# Reading a minibinder interface, one mutation at a time

A glycine sits on an exposed helix of the isochorismatase-like domain-containing protein from an Acidimicrobiaceae bacterium. With no side chain, it leaves an open patch among charged and nonpolar neighbours, and a 64-residue minibinder lays two helices across it.

The target: MLEKVSAEQYPWPIIGTFDIARCALLSIDFQVEYCAPDGYFADLGIDTAHIRSVLGPVAEVLETARSAGMLVVHTREGFRADLSDCPPTKVARAVERGHPMGREGRYGRLLVQGEPGWQIVDSVAPAPGEWVVDKPGQGAFYSTDLDLRLRNRGVDLLVIMGTTADCCVSSTIREANDRGYDCLVLTDCVADVSESRTDSTLDSFRINPLGTTAQRSVFLAALQ

The starting binder: GLTKAQKIARLRAMFAHGMSIIRRAVHKMYKDGLITEEEEPQEVARMRAKRQAVLAEQIRAVLA

Folding the sequences together gives this model.
């Protein structure tokens, strides 16, 4: 019987014991525009292979968590068709980078809700009944009902997977920490735009422990 | 509690089950156009090798 997960910074959770009812699995922003070799990140000159390299591991965690009856939450970053929920500064930066939000592309209008490129890639797609949080920000809590729904369900433990490590993943962890959630970051299910950036971001999190880290094998053992 | 042999058997079962999930996910990546037909077996082999190394570490920990 495992009362806590043997995570890297401290036995997780820090308060009480591991209980699936306290826990949600977050799968952050595994969207076509970020993962595809010919999507938005690729248009920016980013080699997306490292992001794709975690999709198998992520799928393993998703299916195992489903079998254990854990709450699964997916997030998607995206904007209304009129971009009214996209900050003017983000709009302006996207123009400067040569790829305006909402511009037509291979996968439809860039990060507009409902477009093919905005969708989660099939290999890690939501299953029926799982939560999907559509967010206009990098963090999963800003301008969403996620905190309310998690509180109503009695969830205070979050297992984190996603992309990118330094952006939407980090923003979500920091928002969760301020709200009292205890985060376990699965180091082999989080990706940045390269292995070295992923390692650097995770190392920063380890130094400033706003949660704790583990390889997925450590977490999956606790579910069995 | 579980014996050492029972713990190792569970680890091996988790490995086999995890690899079946990974193979299906990688096949979907190919079907989605995220990787090529040639890349599919390379991705599976890479992930299997990483998972085998983790299994070896887990078994070593049980036996210690």
């Amino acid at each position: 019987m495992l009362e806590k997960v043997s995570a890297e910074q401290y036995p997780w959770p820090i308060i009480g014991t591991f209980d699936i009812a306290r826990c949600a699995l977050l799968s952050i922003d595994f969207q076509v525009e970020y993962c595809a070799p010919d999507g938005y990140f690729a248009d920016l000159g980013i080699d997306t292979a490292h992001i794709r390299s975690v999709l198998g591991p992520v799928a393993e965690v998703l299916e195992t968590a489903r079998s254990a009856g854990m709450l699964v939450v997916h997030t998607r970053e995206g904007f209304r068709a009129d971009l009214s929920d996209c900050p003017p500064t983000k709009v302006a930066r996207a123009v400067e980078r040569g790829h305006p939000m909402g511009r037509e592309g291979r996968y439809g209008r860039l990060l507009v809700q409902g477009e093919p490129g905005w969708q989660i890639v099939d290999s890690v797609a939501p299953a029926p009944g799982e939560w999907v949080v559509d967010k206009p920000g990098q963090g999963a809590f800003y301008s969403t009902d996620l905190d309310l729904r998690l509180r109503n369900r009695g969830v205070d433990l979050l297992v984190i997977m996603g992309t990118t490590a330094d952006c939407c993943v980090s923003s979500t962890i920091r928002e969760a920490n301020d709200r009292g959630y205890d985060c376990l970051v699965l180091t082999d299910c989080v990706a940045d735009v390269s292995e070295s950036r992923t390692d650097s971001t995770l190392d920063s999190f380890r130094i400033n422990p706003l949660g704790t880290t583990a390889q997925r094998s450590v977490f999956l053992a606790a579910l069995q | 509690g579980l014996t050492k042999a029972q713990k190792i058997a569970r680890l091996r079962a988790m490995f086999a089950h995890g690899m079946s999930i990974i193979r299906r996910a990688v096949h979907k990546m190919y079907k989605d156009g995220l990787i090529t037909e040639e890349e599919e077996p390379q991705e599976v082999a890479r992930m299997r090798a990483k998972r085998q190394a983790v299994l070896a570490e887990q078994i070593r920990a049980v036996l210690a």

That glycine is the target's G56. Each candidate below makes one mutation in the running best, the top-ranked binder so far. All structures and binding outcomes here come from computation, not from experiments.

## M29E

The binder's M29, on helix 1, rests against the target's R52 and L55. Is predicted binding up, down or flat after M29E?

Down, sharply, and the model finds no reliable placement for the binder. Glutamate probably pays heavily for burying its charge against leucine and the nonpolar stem of arginine.

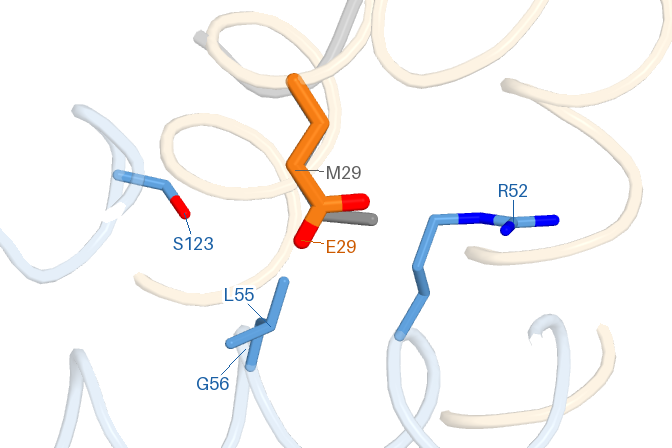
M29E is shown with the old side chain in gray, the new one in orange, and target residues R52, L55, G56 and S123 in blue. In every panel, a dashed line is a polar contact in that particular model; the text follows the consensus of the predictions, so the two can differ.

## L34V

In the binder's loop, L34 touches the target's A36 and V121, while its backbone hydrogen-bonds to R52. Is modelled binding worse or better with L34V?

Much worse, with no trustworthy docking. Valine is shorter and branches next to the backbone, so it may fall short of this patch or distort the loop.

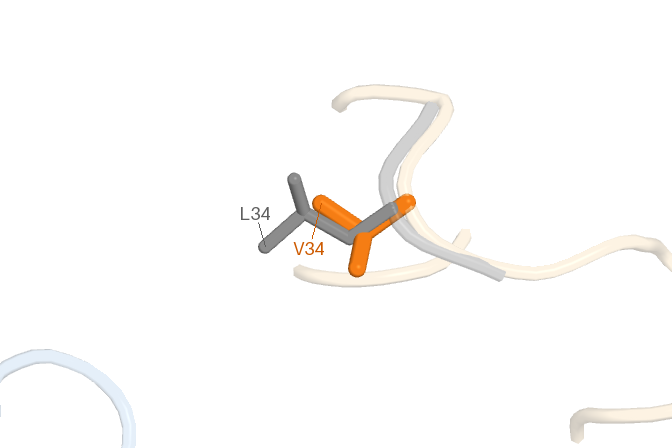
L34V is shown with the old binder laid onto the new pose and no target residue near enough to draw.

## A25I

On binder helix 1, A25 only grazes the target's G56, A59 and S123. Does A25I strengthen predicted binding?

No, it gets far weaker, and the binder's position becomes uncertain. Light contact need not mean spare room: isoleucine probably props the two proteins apart.

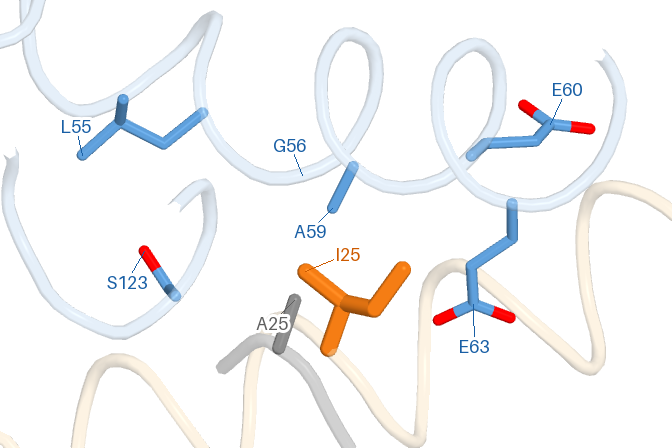
A25I appears among target residues L55, G56, A59, E60, E63 and S123.

## I22Q

The binder's I22, also on helix 1, lies over the target's G56 and E60. Would I22Q be expected to raise or lower binding relative to the running best?

Lower it, most likely. Glutamine still covers G56 and forms a hydrogen bond to E60, but the binder's M47 loses touch with the target's P57. The new bond apparently cannot repay the loss of a nonpolar cover for the glycine.

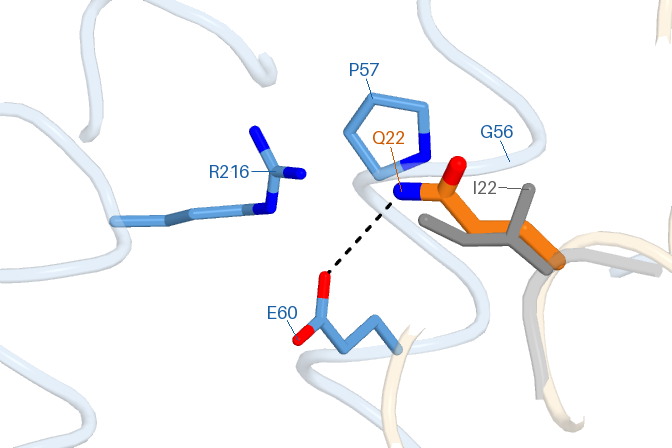
I22Q is drawn with target residues G56, P57, E60 and R216.

## K28R

Further along binder helix 1, K28 leans on the target's loop residues D122 and S123. Does predicted binding survive K28R intact?

Yes, and it improves, so K28R joins the running best. Arginine touches only S123, while the binder's M47 picks up contact with the target's S53. No salt bridge appears, and these small shifts do not clearly explain the gain.

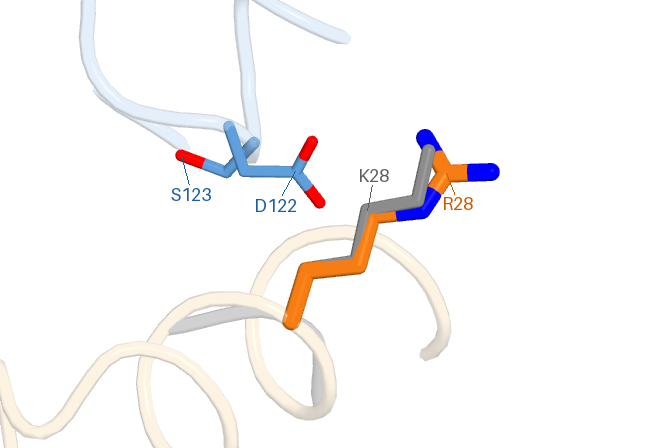
K28R sits beside target residues D122 and S123.

## R24E

R24, on binder helix 1, forms a salt bridge with the target's E63. Is computed binding up, down or flat after R24E?

Down, by a lot. The new glutamate makes no lasting contact with the target. The likely cause is that an attractive pair has become two negative charges that avoid each other.

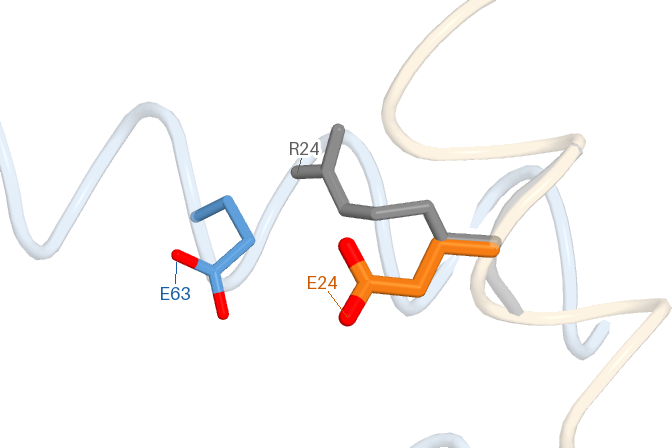
R24E is shown with the target's E63.

## M47Q

On binder helix 2, M47 now spans the target's S53, G56 and P57. Is predicted binding worse or better with M47Q?

Better, and the mutation is carried forward. Glutamine stays against P57 and hydrogen-bonds to the backbone of S53. An amide may suit this spot because it offers the exposed backbone a partner while keeping roughly methionine's reach.

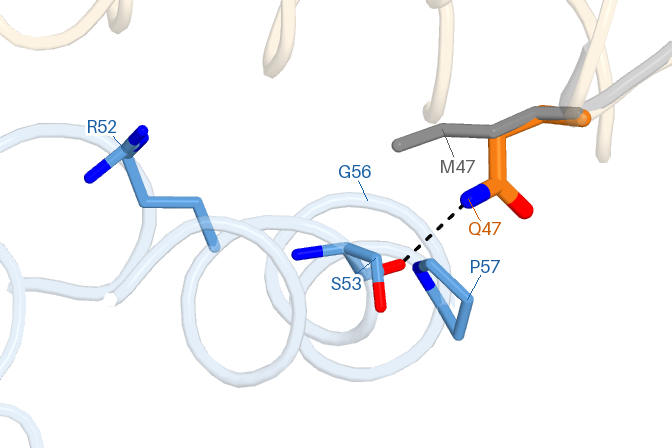
M47Q appears with target residues R52, S53, G56 and P57.

## M29H

Back on helix 1, the binder's M29 still nestles against the target's R52 and L55. Does M29H strengthen modelled binding?

No, it gets much weaker, and no dependable complex emerges. Histidine and glutamate are both more polar than methionine and differently shaped, which suggests that this site prefers a flexible, nonpolar chain.

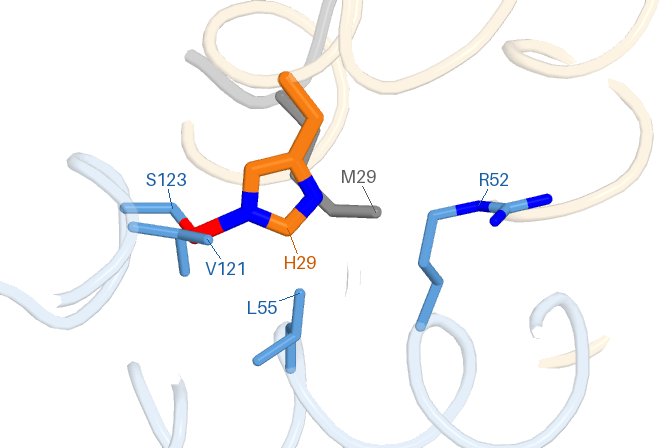
M29H is drawn with target residues R52, L55, V121 and S123.

## I35H

The binder's loop residue I35 just brushes the target's R52. Should we expect I35H to raise or lower binding?

Lower it, most likely by a wide margin. Histidine brushes R52 too, but elsewhere the binder's D32 stops resting on the target's D122, and its R46 loses both packing and a backbone hydrogen bond at S53. The effect looks indirect, perhaps because isoleucine helps hold the loop in shape.

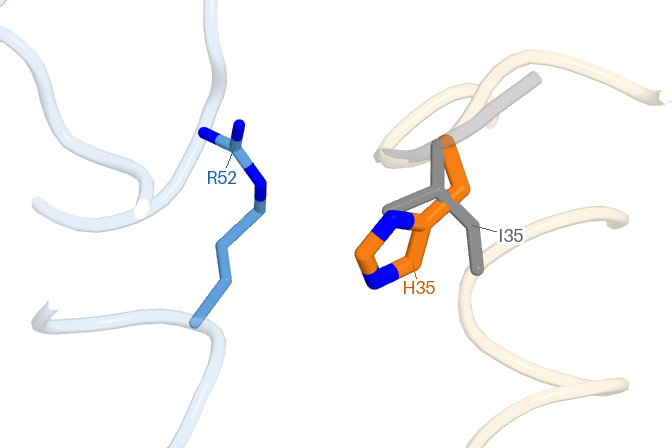
I35H is shown near the target's R52.

## E43S

E43, on binder helix 2, makes only glancing contact with the target's R52 and S53. Does predicted binding survive E43S intact?

No, it weakens greatly, and the model cannot place the binder with confidence. Direct contacts do not explain so large a drop. Glutamate may attract R52 from a distance, or support the helix better than serine does.

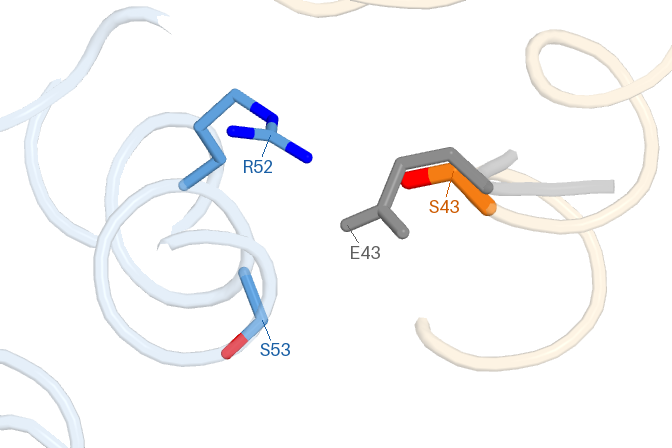
E43S appears beside target residues R52 and S53.

## L34W

The binder's loop still sets L34 against the target's A36 and V121, with a backbone hydrogen bond to R52. Is modelled binding up, down or flat after L34W?

Down. Tryptophan spreads over the target's C35, A36, P37, R52 and V121, but the hydrogen bond goes. The binder's D32 also loses its hold on D122, and its I22 comes away from E60. The bulky ring probably shifts the binder, and together with valine it points to leucine as the size that fits.

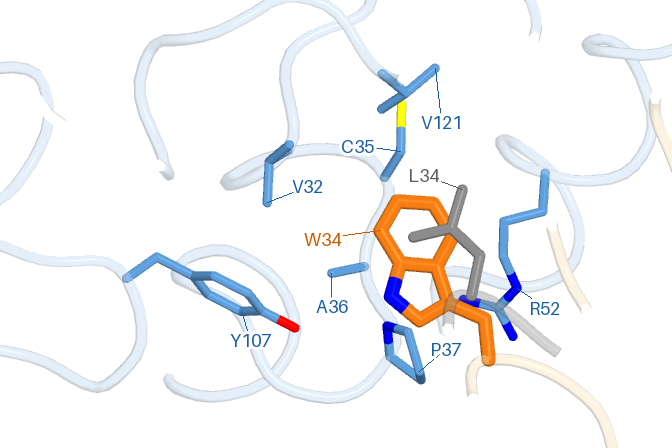
L34W is drawn with target residues including C35, A36, P37, R52 and V121.

## M14Q

In the running best, M14 on binder helix 1 lies against the target's Q224. Is computed binding worse or better with M14Q?

Neither; it is about unchanged, and methionine stays. Glutamine only skims Q224, so close packing here seems to contribute little.

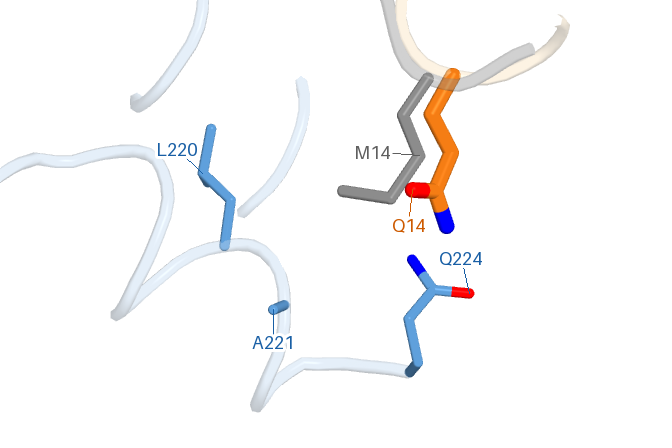
M14Q is shown with target residues L220, A221 and Q224.

## I22R

I22 on binder helix 1 continues to cover the target's G56 and E60. Does I22R strengthen predicted binding?

No, it gets far weaker, leaving no credible bound arrangement. Arginine could in principle pair with E60, but as with glutamine, a polar group seems a poor substitute for compact nonpolar packing over the glycine.

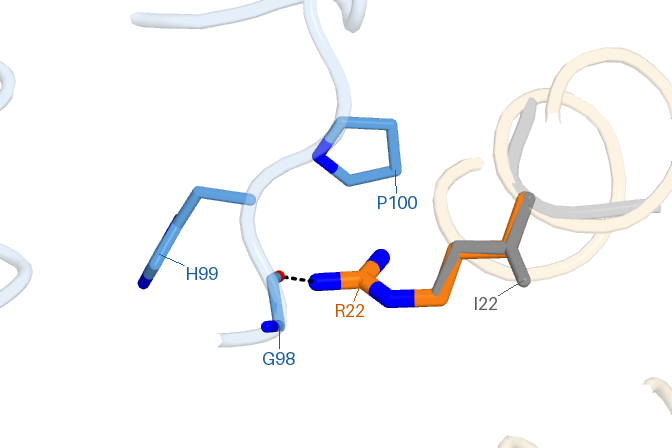
I22R is shown with the old binder laid onto the new pose, near target residues G98, H99 and P100.

## R51D

On binder helix 2, R51 forms a salt bridge with the target's E60 but also sits near the positive R216. Would R51D be expected to raise or lower binding?

Raise it, most likely, and this candidate becomes the running best. Aspartate reverses the arrangement, pairing with R216 while lying near the negative E60. The binder's V54 now meets the target's Q215, and its Q58 hydrogen-bonds to S217.

In exchange, the binder's I21 leaves A59, I22 leaves E60, and Q47 loses its hydrogen bond to S53. Pairing with R216 plausibly draws this end of helix 2 toward the target, outweighing those losses.

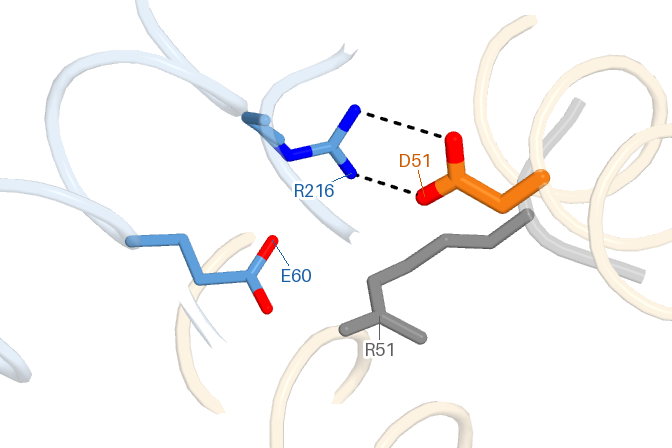
R51D appears with target residues E60 and R216.

## R46E

R46, on binder helix 2, rests on the target's S53 and hydrogen-bonds to its backbone. Does predicted binding survive R46E intact?

Yes, essentially intact, though with no gain the running best keeps arginine. Glutamate has no persistent target contact, which suggests that the links to S53 are dispensable in this design.

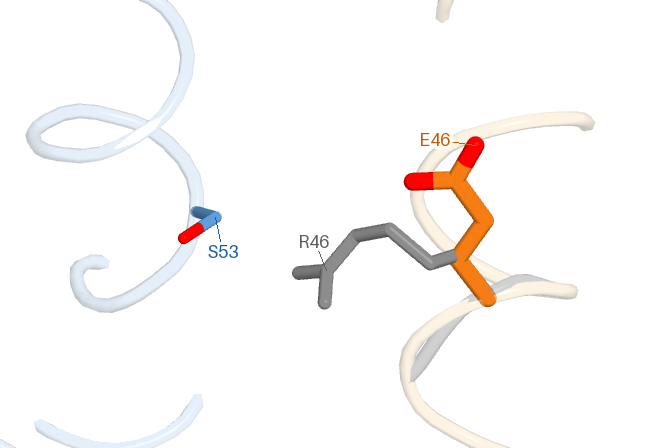
R46E is drawn beside the target's S53.

## R28K

On binder helix 1, R28 now touches both D122 and S123 of the target. Is modelled binding up, down or flat after R28K?

Flat, so arginine stays. Lysine reaches the same residues. Arginine's earlier advantage may depend on the rest of the interface, which has since acquired M47Q and R51D.

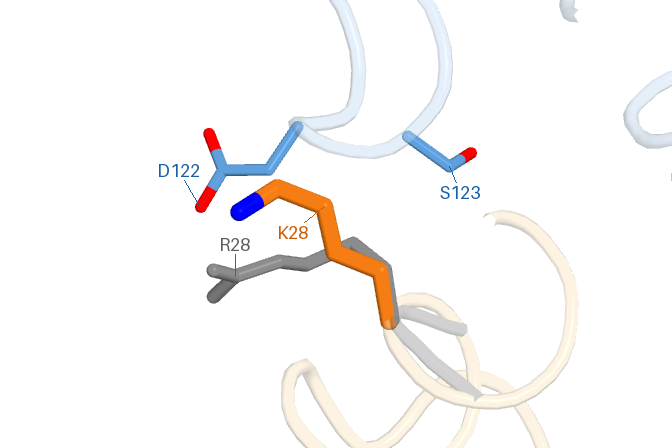
R28K is shown with target residues D122 and S123.

## The resulting design

The overall best carries K28R, M47Q and R51D: GLTKAQKIARLRAMFAHGMSIIRRAVHRMYKDGLITEEEEPQEVARQRAKDQAVLAEQIRAVLA

It is predicted to bind far better than the start, and its interface is modelled with confidence.

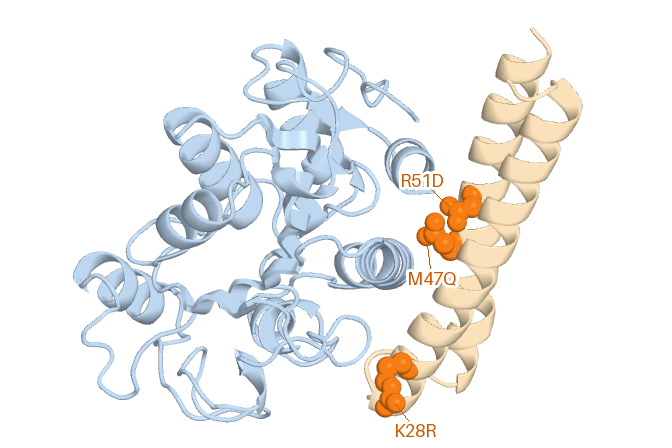
The whole final complex shows the target in pale blue and the binder in pale orange, with side chains that differ from the start as orange spheres.

## What this target wants from a binder

The predictions favor a closely fitted nonpolar centre: binder I22 over the target's G56, M29 against R52 and L55, and L34 on A36 and V121, with a small residue at binder position 25. They penalize polar replacements at 22 and 29, isoleucine's bulk at 25, and both valine and tryptophan at 34.

Around that centre, they favor a positive side chain at binder position 24 for the target's E63, aspartate at 51 for R216, and glutamine at 47 beside P57. Reversing the charge at 24 is a change to avoid.

The models tolerate glutamine at binder position 14, glutamate at 46 and, in the final design, either arginine or lysine at 28. They strongly favor I35 over histidine and E43 over serine, so a residue that hardly meets the target should not be assumed free to change.